Tuning a minibinder against an SCP domain-containing protein

The target is an SCP domain-containing protein from Bacteroidota.

Target sequence: MIRFLMFFLFLSQTLFSQQSQYYQLSAEAFSKLPQIKMPINPVAPDYELLDAAIFHQTNLMRKKYGLPAFKLGEGLYRAARNHSEAMINRDFYDHQNPYNRSLRNLDDRIEQFDRPYFELAENIAEIDLIDTPNDFCPERMSNGEYRYMDCRTHRPYKMMSYWTLAEEALRLWMESKPHRRNILNPEMRLIGCAVQICKRPYSTEEGPFARLTQDFASEPLPE

Starting binder sequence: MRRRIQAILLRRDPENRLRVVWVPVEDAPPADRRLAGYRLVRVYEEVDADTGERYVVYEYVKEE

Co-folded model of the target and the binder:
Amino acid sequence: MIRFLMFFLFLSQTLFSQQSQYYQLSAEAFSKLPQIKMPINPVAPDYELLDAAIFHQTNLMRKKYGLPAFKLGEGLYRAARNHSEAMINRDFYDHQNPYNRSLRNLDDRIEQFDRPYFELAENIAEIDLIDTPNDFCPERMSNGEYRYMDCRTHRPYKMMSYWTLAEEALRLWMESKPHRRNILNPEMRLIGCAVQICKRPYSTEEGPFARLTQDFASEPLPE
Amino acid sequence: MRRRIQAILLRRDPENRLRVVWVPVEDAPPADRRLAGYRLVRVYEEVDADTGERYVVYEYVKEE
Repeated sequence: MIRFLMFFLFLSQTLFSQQSQYYQLSAEAFSKLPQIKMPINPVAPDYELLDAAIFHQTNLMRKKYGLPAFKLGEGLYRAARNHSEAMINRDFYDHQNPYNRSLRNLDDRIEQFDRPYFELAENIAEIDLIDTPNDFCPERMSNGEYRYMDCRTHRPYKMMSYWTLAEEALRLWMESKPHRRNILNPEMRLIGCAVQICKRPYSTEEGPFARLTQDFASEPLPE
Repeated sequence: MRRRIQAILLRRDPENRLRVVWVPVEDAPPADRRLAGYRLVRVYEEVDADTGERYVVYEYVKEE
């Protein structure tokens, strides 16, 4: 009797522990984590850390403008993940998914993973992972993969850190009025953010890149 | 060096009949942008007065 109860309680606890610990941190506390400053490994990225970095950078920006932080929308996060994954796996870059009718438009994806809302918004981005403001020079190695060099000095560039990618994404979005409008919209309450990295990061002269999605929602529609 | 962005806002009016979508000009398709269950009624360009950025705006009404 007692052994079955202990086993059942243990299994029950592990099945219900699902949400990343990163979303339980304040944006300020998250910003101090040492792991966010590590270079992204594009072959084996920490997607939970990547996604949380975008979320917290977004909320730091909201705070800077005197707005309340977005709450995590778990269905919005799943929709954002679905879209970022689709953009990489099917090699397209658009708000519309041309390969799956039930996921074609933002509201189709939100209906699939969440519920109807009065307002929805989406920002997407495609960003190179090479940590440089400048062009780089690709060099093909003997194994057929590339490394990415400063064209003048031939020193190799590093990958962006998790935090640097998030900062760059927010910089690009905030410098653009319609993207900034979505981030600073006072009617929006919930956000989900997801990053997907290219499939074969060192296989091209153009270098490794990520595709990113922010999905925002207002108050839900009445049932 | 890839640094591309796109944004949309999908607003439902009280009667759920109107949607407006903003797409940067460099990312906008040249053909009409379909939205299932909606009819495209206007397409025009908008310029951000502060940055000079150009956007294609698509306005849709819900089909009855």

All structures and outcomes here are computed predictions, and none has been checked by experiment.

Problem: Give a verdict on the binder mutations I5Y, P24L and Y55I together: tighter, looser or the same binding?

Solution: About the same, the prediction says. Binder Tyr5 keeps isoleucine's contacts with target Ala125, Leu172 and His179, but trades Trp173 for Ser176. Binder Leu24 gains packing against target Pro178, while Y55I removes a hydrogen bond to target Ser176. Gains and losses may cancel. The starting design remains the parent sequence, on which the next mutant is built.

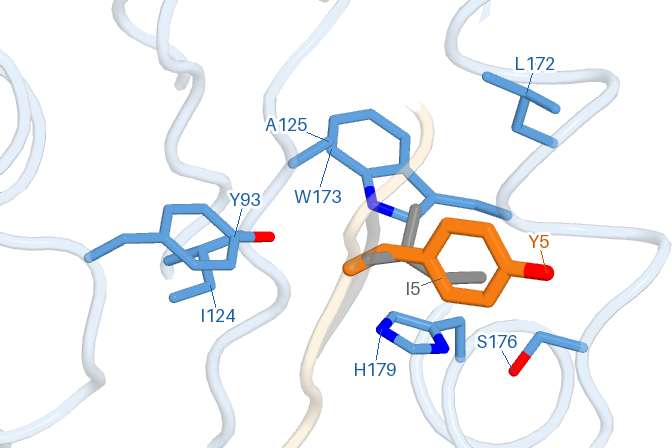
I5Y near target Leu172, Trp173 and His179, with the old side chain gray, the new one orange and target residues blue. Throughout, dashed lines are the polar contacts of just the one model drawn; the discussion ignores those that don't recur across predictions.

Problem: Pick the word for the R33Q mutant's binding: stronger or weaker?

Solution: Neither; it is predicted to be about equal. Arg33, in a binder loop, forms a salt bridge with target Asp94, whereas neutral glutamine finds no lasting partner. That bridge seems to contribute little, and the mutation is not kept.

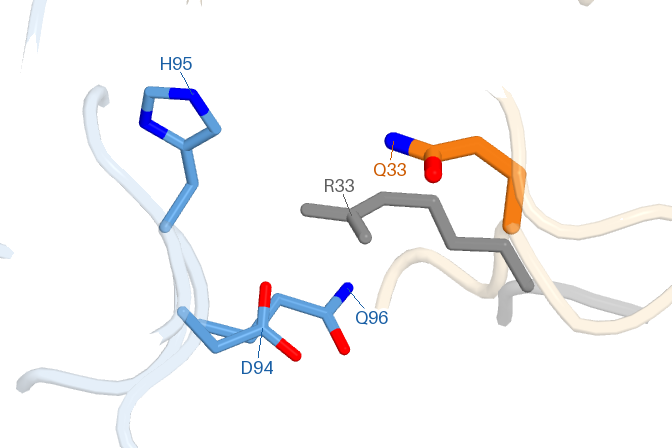
R33Q beside target Asp94, His95 and Gln96.

Problem: Which direction does affinity move with R2F, L10F and E53Q?

Solution: Downward, as modelled. In the parent sequence, Arg2 forms a salt bridge with target Asp128 and hydrogen bonds to the backbone of target Glu206 and Gly207, which a phenylalanine side chain cannot do. Binder Leu10 rests against target Leu106 and Leu120, and binder Glu53 only grazes the surface. The mutant cannot be placed reliably, so the lost arginine is only a suspect.

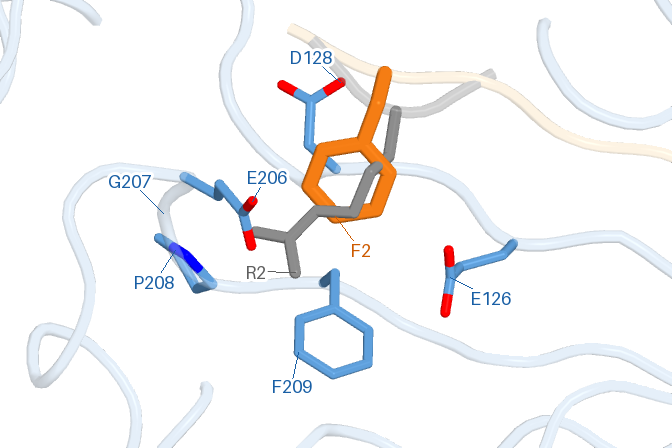
R2F among target Asp128, Glu206, Gly207 and Phe209.

Problem: Does combining R4W, I5L and L10Y reduce the binder's affinity for the target?

Solution: No, predicted affinity stays about level, though the mutant's binding geometry is uncertain. Tryptophan cannot keep binder Arg4's salt bridge to target Glu126, while the other mutations reshape hydrophobic side chains on the binder's first strand. The contacts do not explain this tolerance, and the parent sequence stays.

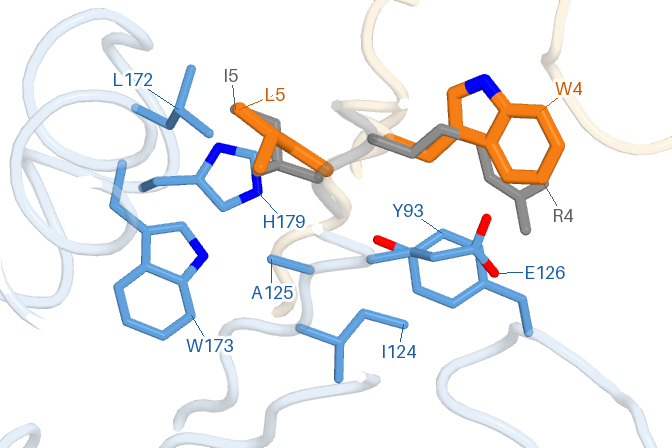
I5L and R4W with target Tyr93, Glu126, Leu172 and Trp173.

Problem: Tell me whether the combination of L9E, R33P and L35M affects binding.

Solution: It seems to: predicted binding weakens, and no dependable bound structure emerges. Binder Leu9 and Leu35 had only glancing contacts, and Arg33 was already replaceable by glutamine. A charge near target Leu120 and Met188 could be costly, or proline could distort the binder's loop, but neither is tested alone.

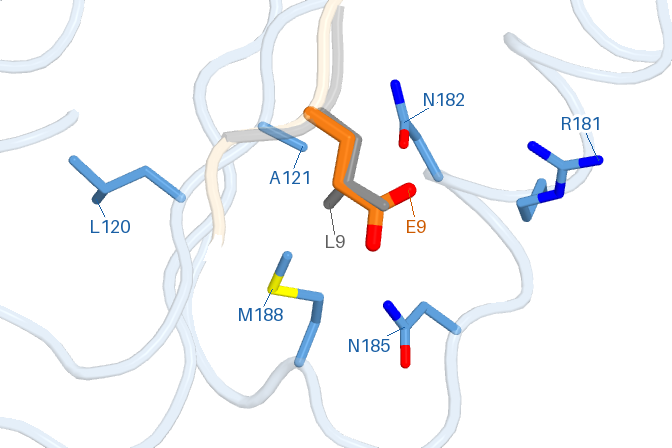
L9E near target Leu120, Ala121, Asn182 and Met188.

Problem: Categorise Q6K, I8N and L35M together: affinity-enhancing, affinity-reducing or affinity-neutral?

Solution: Affinity-enhancing, by a large predicted margin. Binder Lys6 keeps glutamine's packing against target Tyr93, His95 and Ile124 and adds a salt bridge to Asp94, a natural fit for a long chain with a positive tip. Binder Asn8 gives up packing against target Leu106, but its amide hydrogen bonds to the backbone of target Glu122. Binder Met35 stays peripheral.

Elsewhere, binder Arg12, Pro14 and Asn16 gain contacts with target Pro116, Phe118 and Leu221, respectively. This mutant alone cannot divide the credit, and all three mutations enter the parent sequence.

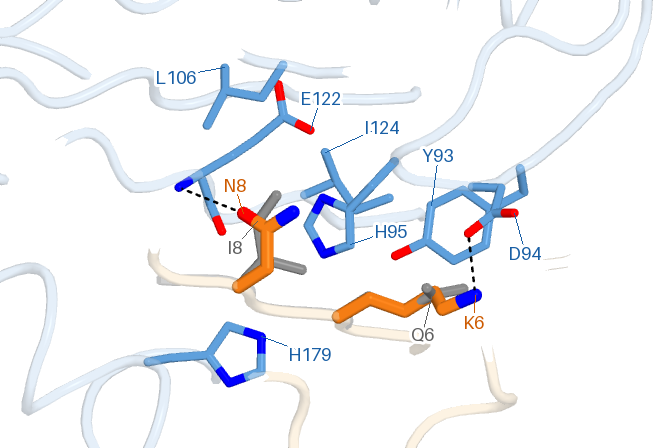
Q6K and I8N with target Asp94, His95, Leu106 and Glu122.

Problem: What is the verdict on N8S, D13M and E53L: tighter, looser or the same?

Solution: Much looser, by prediction. Serine may be too short to reproduce binder Asn8's hydrogen bond to target Glu122. E53L removes a negative charge lying against target Lys177 and Pro178, while binder Asp13 had little contact to lose. Without a trustworthy structure of the mutant complex, the cause stays open.

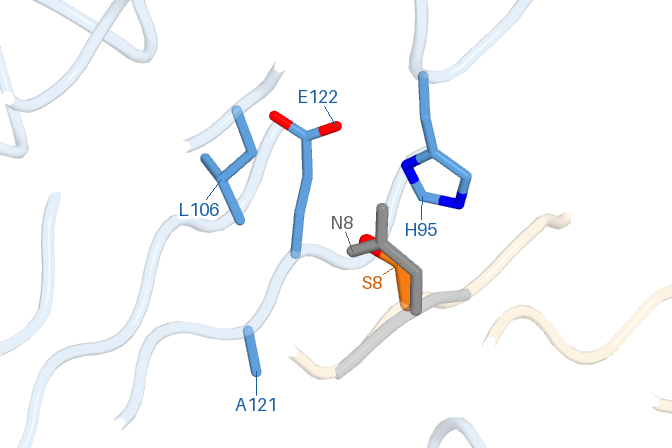
N8S near target His95, Leu106, Ala121 and Glu122.

Problem: Which word fits the L9I mutant's binding: stronger or weaker?

Solution: Neither; computed binding is about equal. Binder Leu9 only skims the target, and its branched isomer settles against target Glu119 and Arg181. Touching these charged residues with a hydrophobic side chain apparently adds little, so leucine stays.

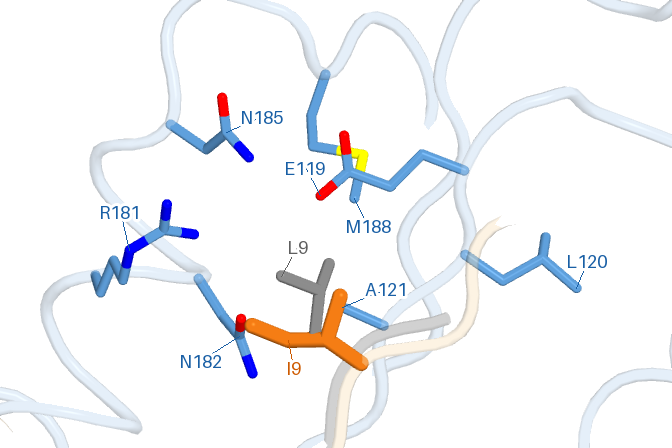
L9I beside target Glu119, Leu120 and Arg181.

Problem: Which way does affinity move with R19K?

Solution: Upward, in the prediction. Arg19, on the binder's second strand, forms salt bridges with target Asp107 and Glu111, while lysine pairs only with Asp107. Its more compact charged group may suit this acidic helix, but the contacts alone do not explain the gain. R19K joins the parent sequence.

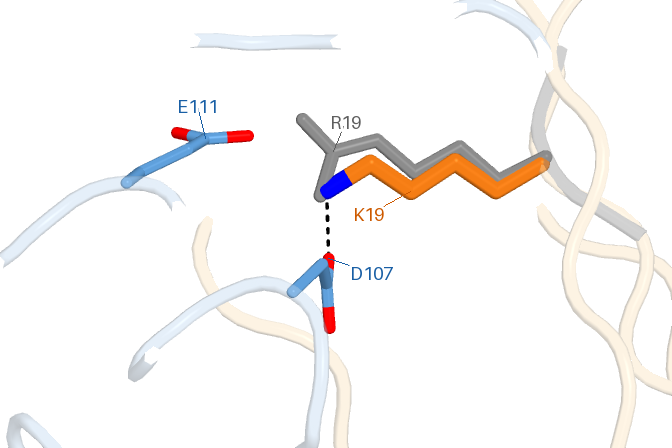
R19K with target Asp107 and Glu111.

Problem: Do M1V, I5H and K19F together reduce affinity?

Solution: Yes, predicted affinity falls sharply, and the binder's placement becomes uncertain. Binder Met1 had rested against target Asp128. I5H puts a polar ring where isoleucine met the hydrophobic target residues Ala125, Leu172 and Trp173, and K19F removes the charge that paired with target Asp107. Either of these last two could plausibly hurt.

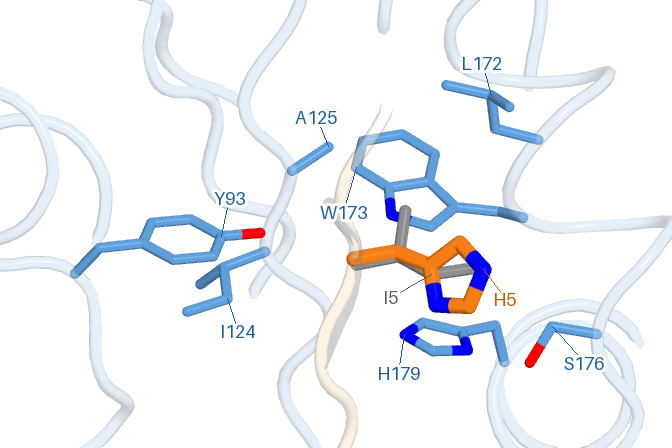
I5H among target Ala125, Leu172, Trp173 and His179.

Problem: Tell me whether E26W, D32T and Y55F change how the binder binds.

Solution: They seem to: modelled binding weakens greatly. Binder Trp26 gains packing against target Pro178 and His179, and binder Phe55 keeps tyrosine's contact with that proline. However, D32T loses a salt bridge to target Arg104 and a backbone hydrogen bond to target Gln96, which binder Ala31 also releases. Loosening this binder loop may outweigh the added aromatic packing.

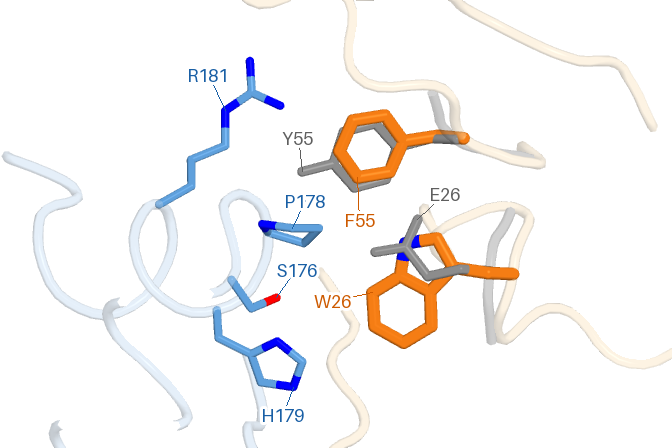
Y55F and E26W near target Ser176, Pro178 and His179.

Problem: How would you categorise R12E: affinity-enhancing, affinity-reducing or affinity-neutral?

Solution: Roughly affinity-neutral, as computed. Reversing the charge removes binder Arg12's salt bridge to target Glu111, along with contacts to target Pro116 and Tyr117. Glutamate retains the backbone pairing with target Phe118 and the packing against Leu221, which may matter more at this end of the strand. The parent sequence keeps arginine.

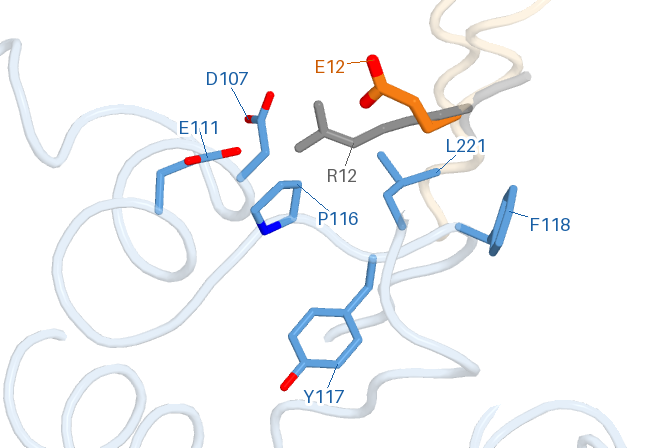
R12E with target Glu111, Pro116, Phe118 and Leu221.

Problem: Give a verdict on A7Y, N8T and R12M together: tighter, looser or the same?

Solution: Far looser, according to the prediction. Binder Tyr7 has alanine's partners, target His95, Pro178 and His179, but brings much more bulk. Binder Thr8 keeps its backbone pairing with target Glu122, yet loses asparagine's side-chain hydrogen bond there and the backbone bond to target Asn182. Binder Met12 loses the bridge to target Glu111. Since R12E gives up that bridge harmlessly, positions 7 and 8 are the likelier causes.

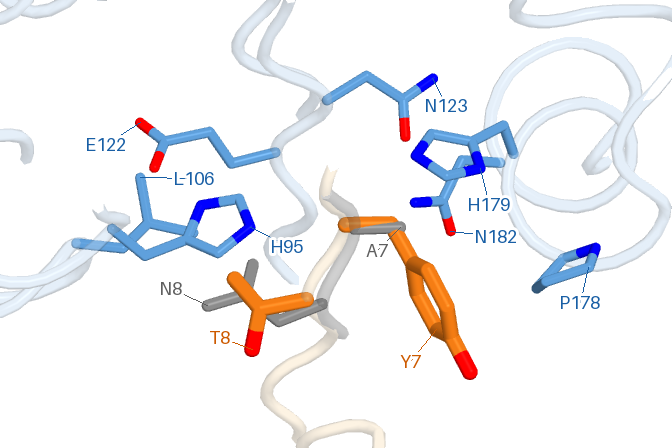
A7Y and N8T among target His95, Glu122, His179 and Asn182.

Problem: Pick the word for the K6S mutant's binding: stronger or weaker?

Solution: Weaker, and the predicted drop is large. Binder Ser6 preserves the backbone pairing with target Ile124 and even hydrogen bonds to target His95, but it loses the salt bridge to target Asp94 and the packing against Tyr93. This single mutation isolates the value of lysine. Both reach and charge probably count, since the earlier glutamine packed similarly without making the bridge.

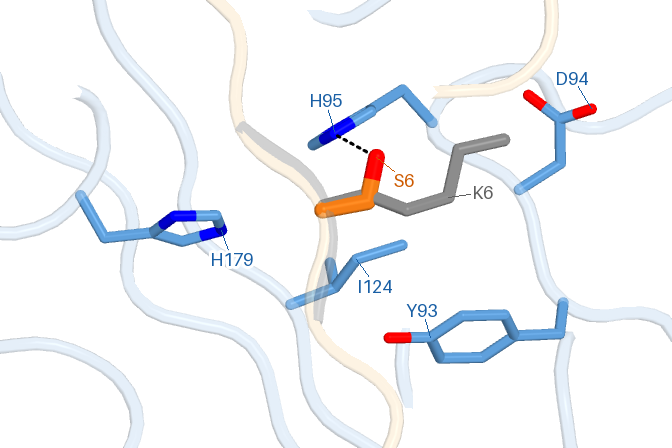
K6S beside target Tyr93, Asp94, His95 and Ile124.

Problem: In which direction do L10H, D13W and E53M move affinity?

Solution: Steeply downward, as predicted. In the parent sequence, Leu10 lies against target Asp107 and pairs with the backbone of target Leu120. Binder Glu53 contacts target Lys177 and Pro178, and binder Asp13 sits at the fringe. Positions 13 and 53 also turn hydrophobic in the N8S combination, hinting at a shared cause, but neither complex is modelled firmly enough to tell.

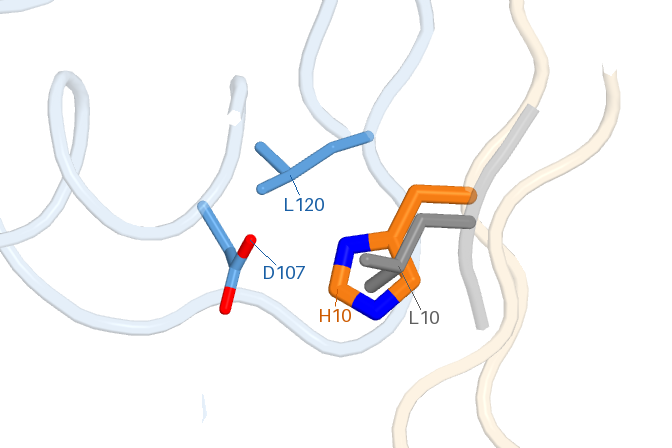
L10H with target Asp107 and Leu120.

Problem: Does R2M reduce the binder's affinity for the target?

Solution: Yes, it is expected to. Binder Met2 retains the packing against target Glu126, Asp128 and Phe209, and its backbone bonds survive. It loses arginine's salt bridge to target Asp128 and hydrogen bond to the backbone of target Gly207. Binder Arg3 picks up a bridge to that aspartate, apparently without making up the loss, which suggests that position 2 needs its polar, charged tip.

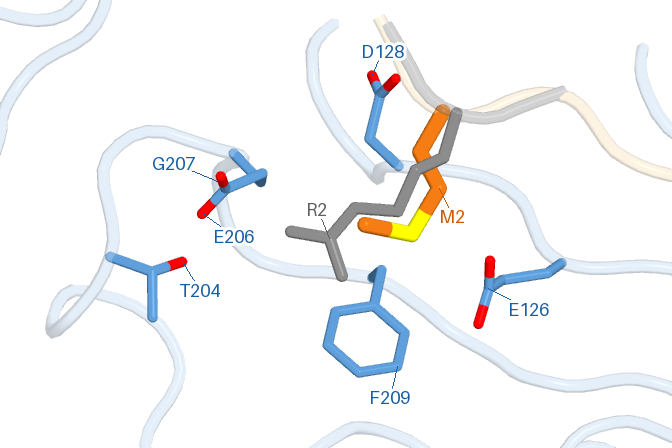
R2M among target Glu126, Asp128, Gly207 and Phe209.

The best design carries Q6K, I8N, R19K and L35M, and is predicted to bind far better than the start.

Final sequence: MRRRIKANLLRRDPENRLKVVWVPVEDAPPADRRMAGYRLVRVYEEVDADTGERYVVYEYVKEE

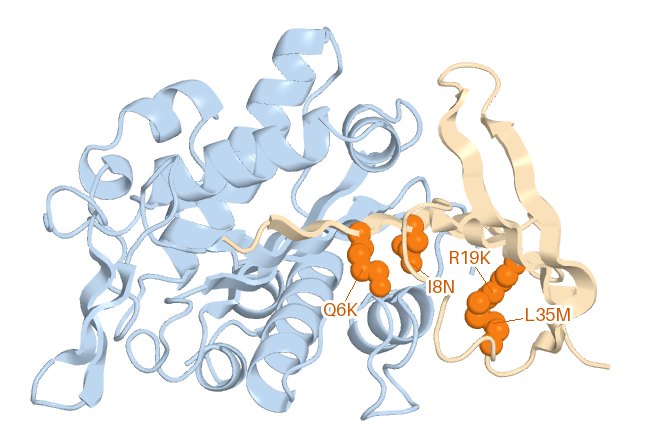
The final complex, with the target pale blue, the binder pale orange and side chains that differ from the start as orange spheres.

The predictions favor a binder whose first strand and leading loop pair, backbone to backbone, with the target from Phe118 to Asp128. On that frame, the clearest preferences are positive side chains facing target aspartates: binder Arg2 at Asp128, Lys6 at Asp94 and, from the second strand, Lys19 at Asp107. Each is supported by a single mutation.

Combined mutations give more tentative support to a hydrophobic or tyrosine side chain at binder position 5, a small one at 7, asparagine at 8 to reach the backbone of target Glu122, and aspartate at 32 opposite target Arg104.

The predictions argue against shortening binder Lys6 or neutralising Arg2 and, less certainly, against histidine at 5 or 10 and hydrophobic replacements at both 13 and 53. Extra contact is no guarantee of tighter predicted binding: L9I adds packing to little effect, and the salt bridges from binder positions 12 and 33 appear dispensable.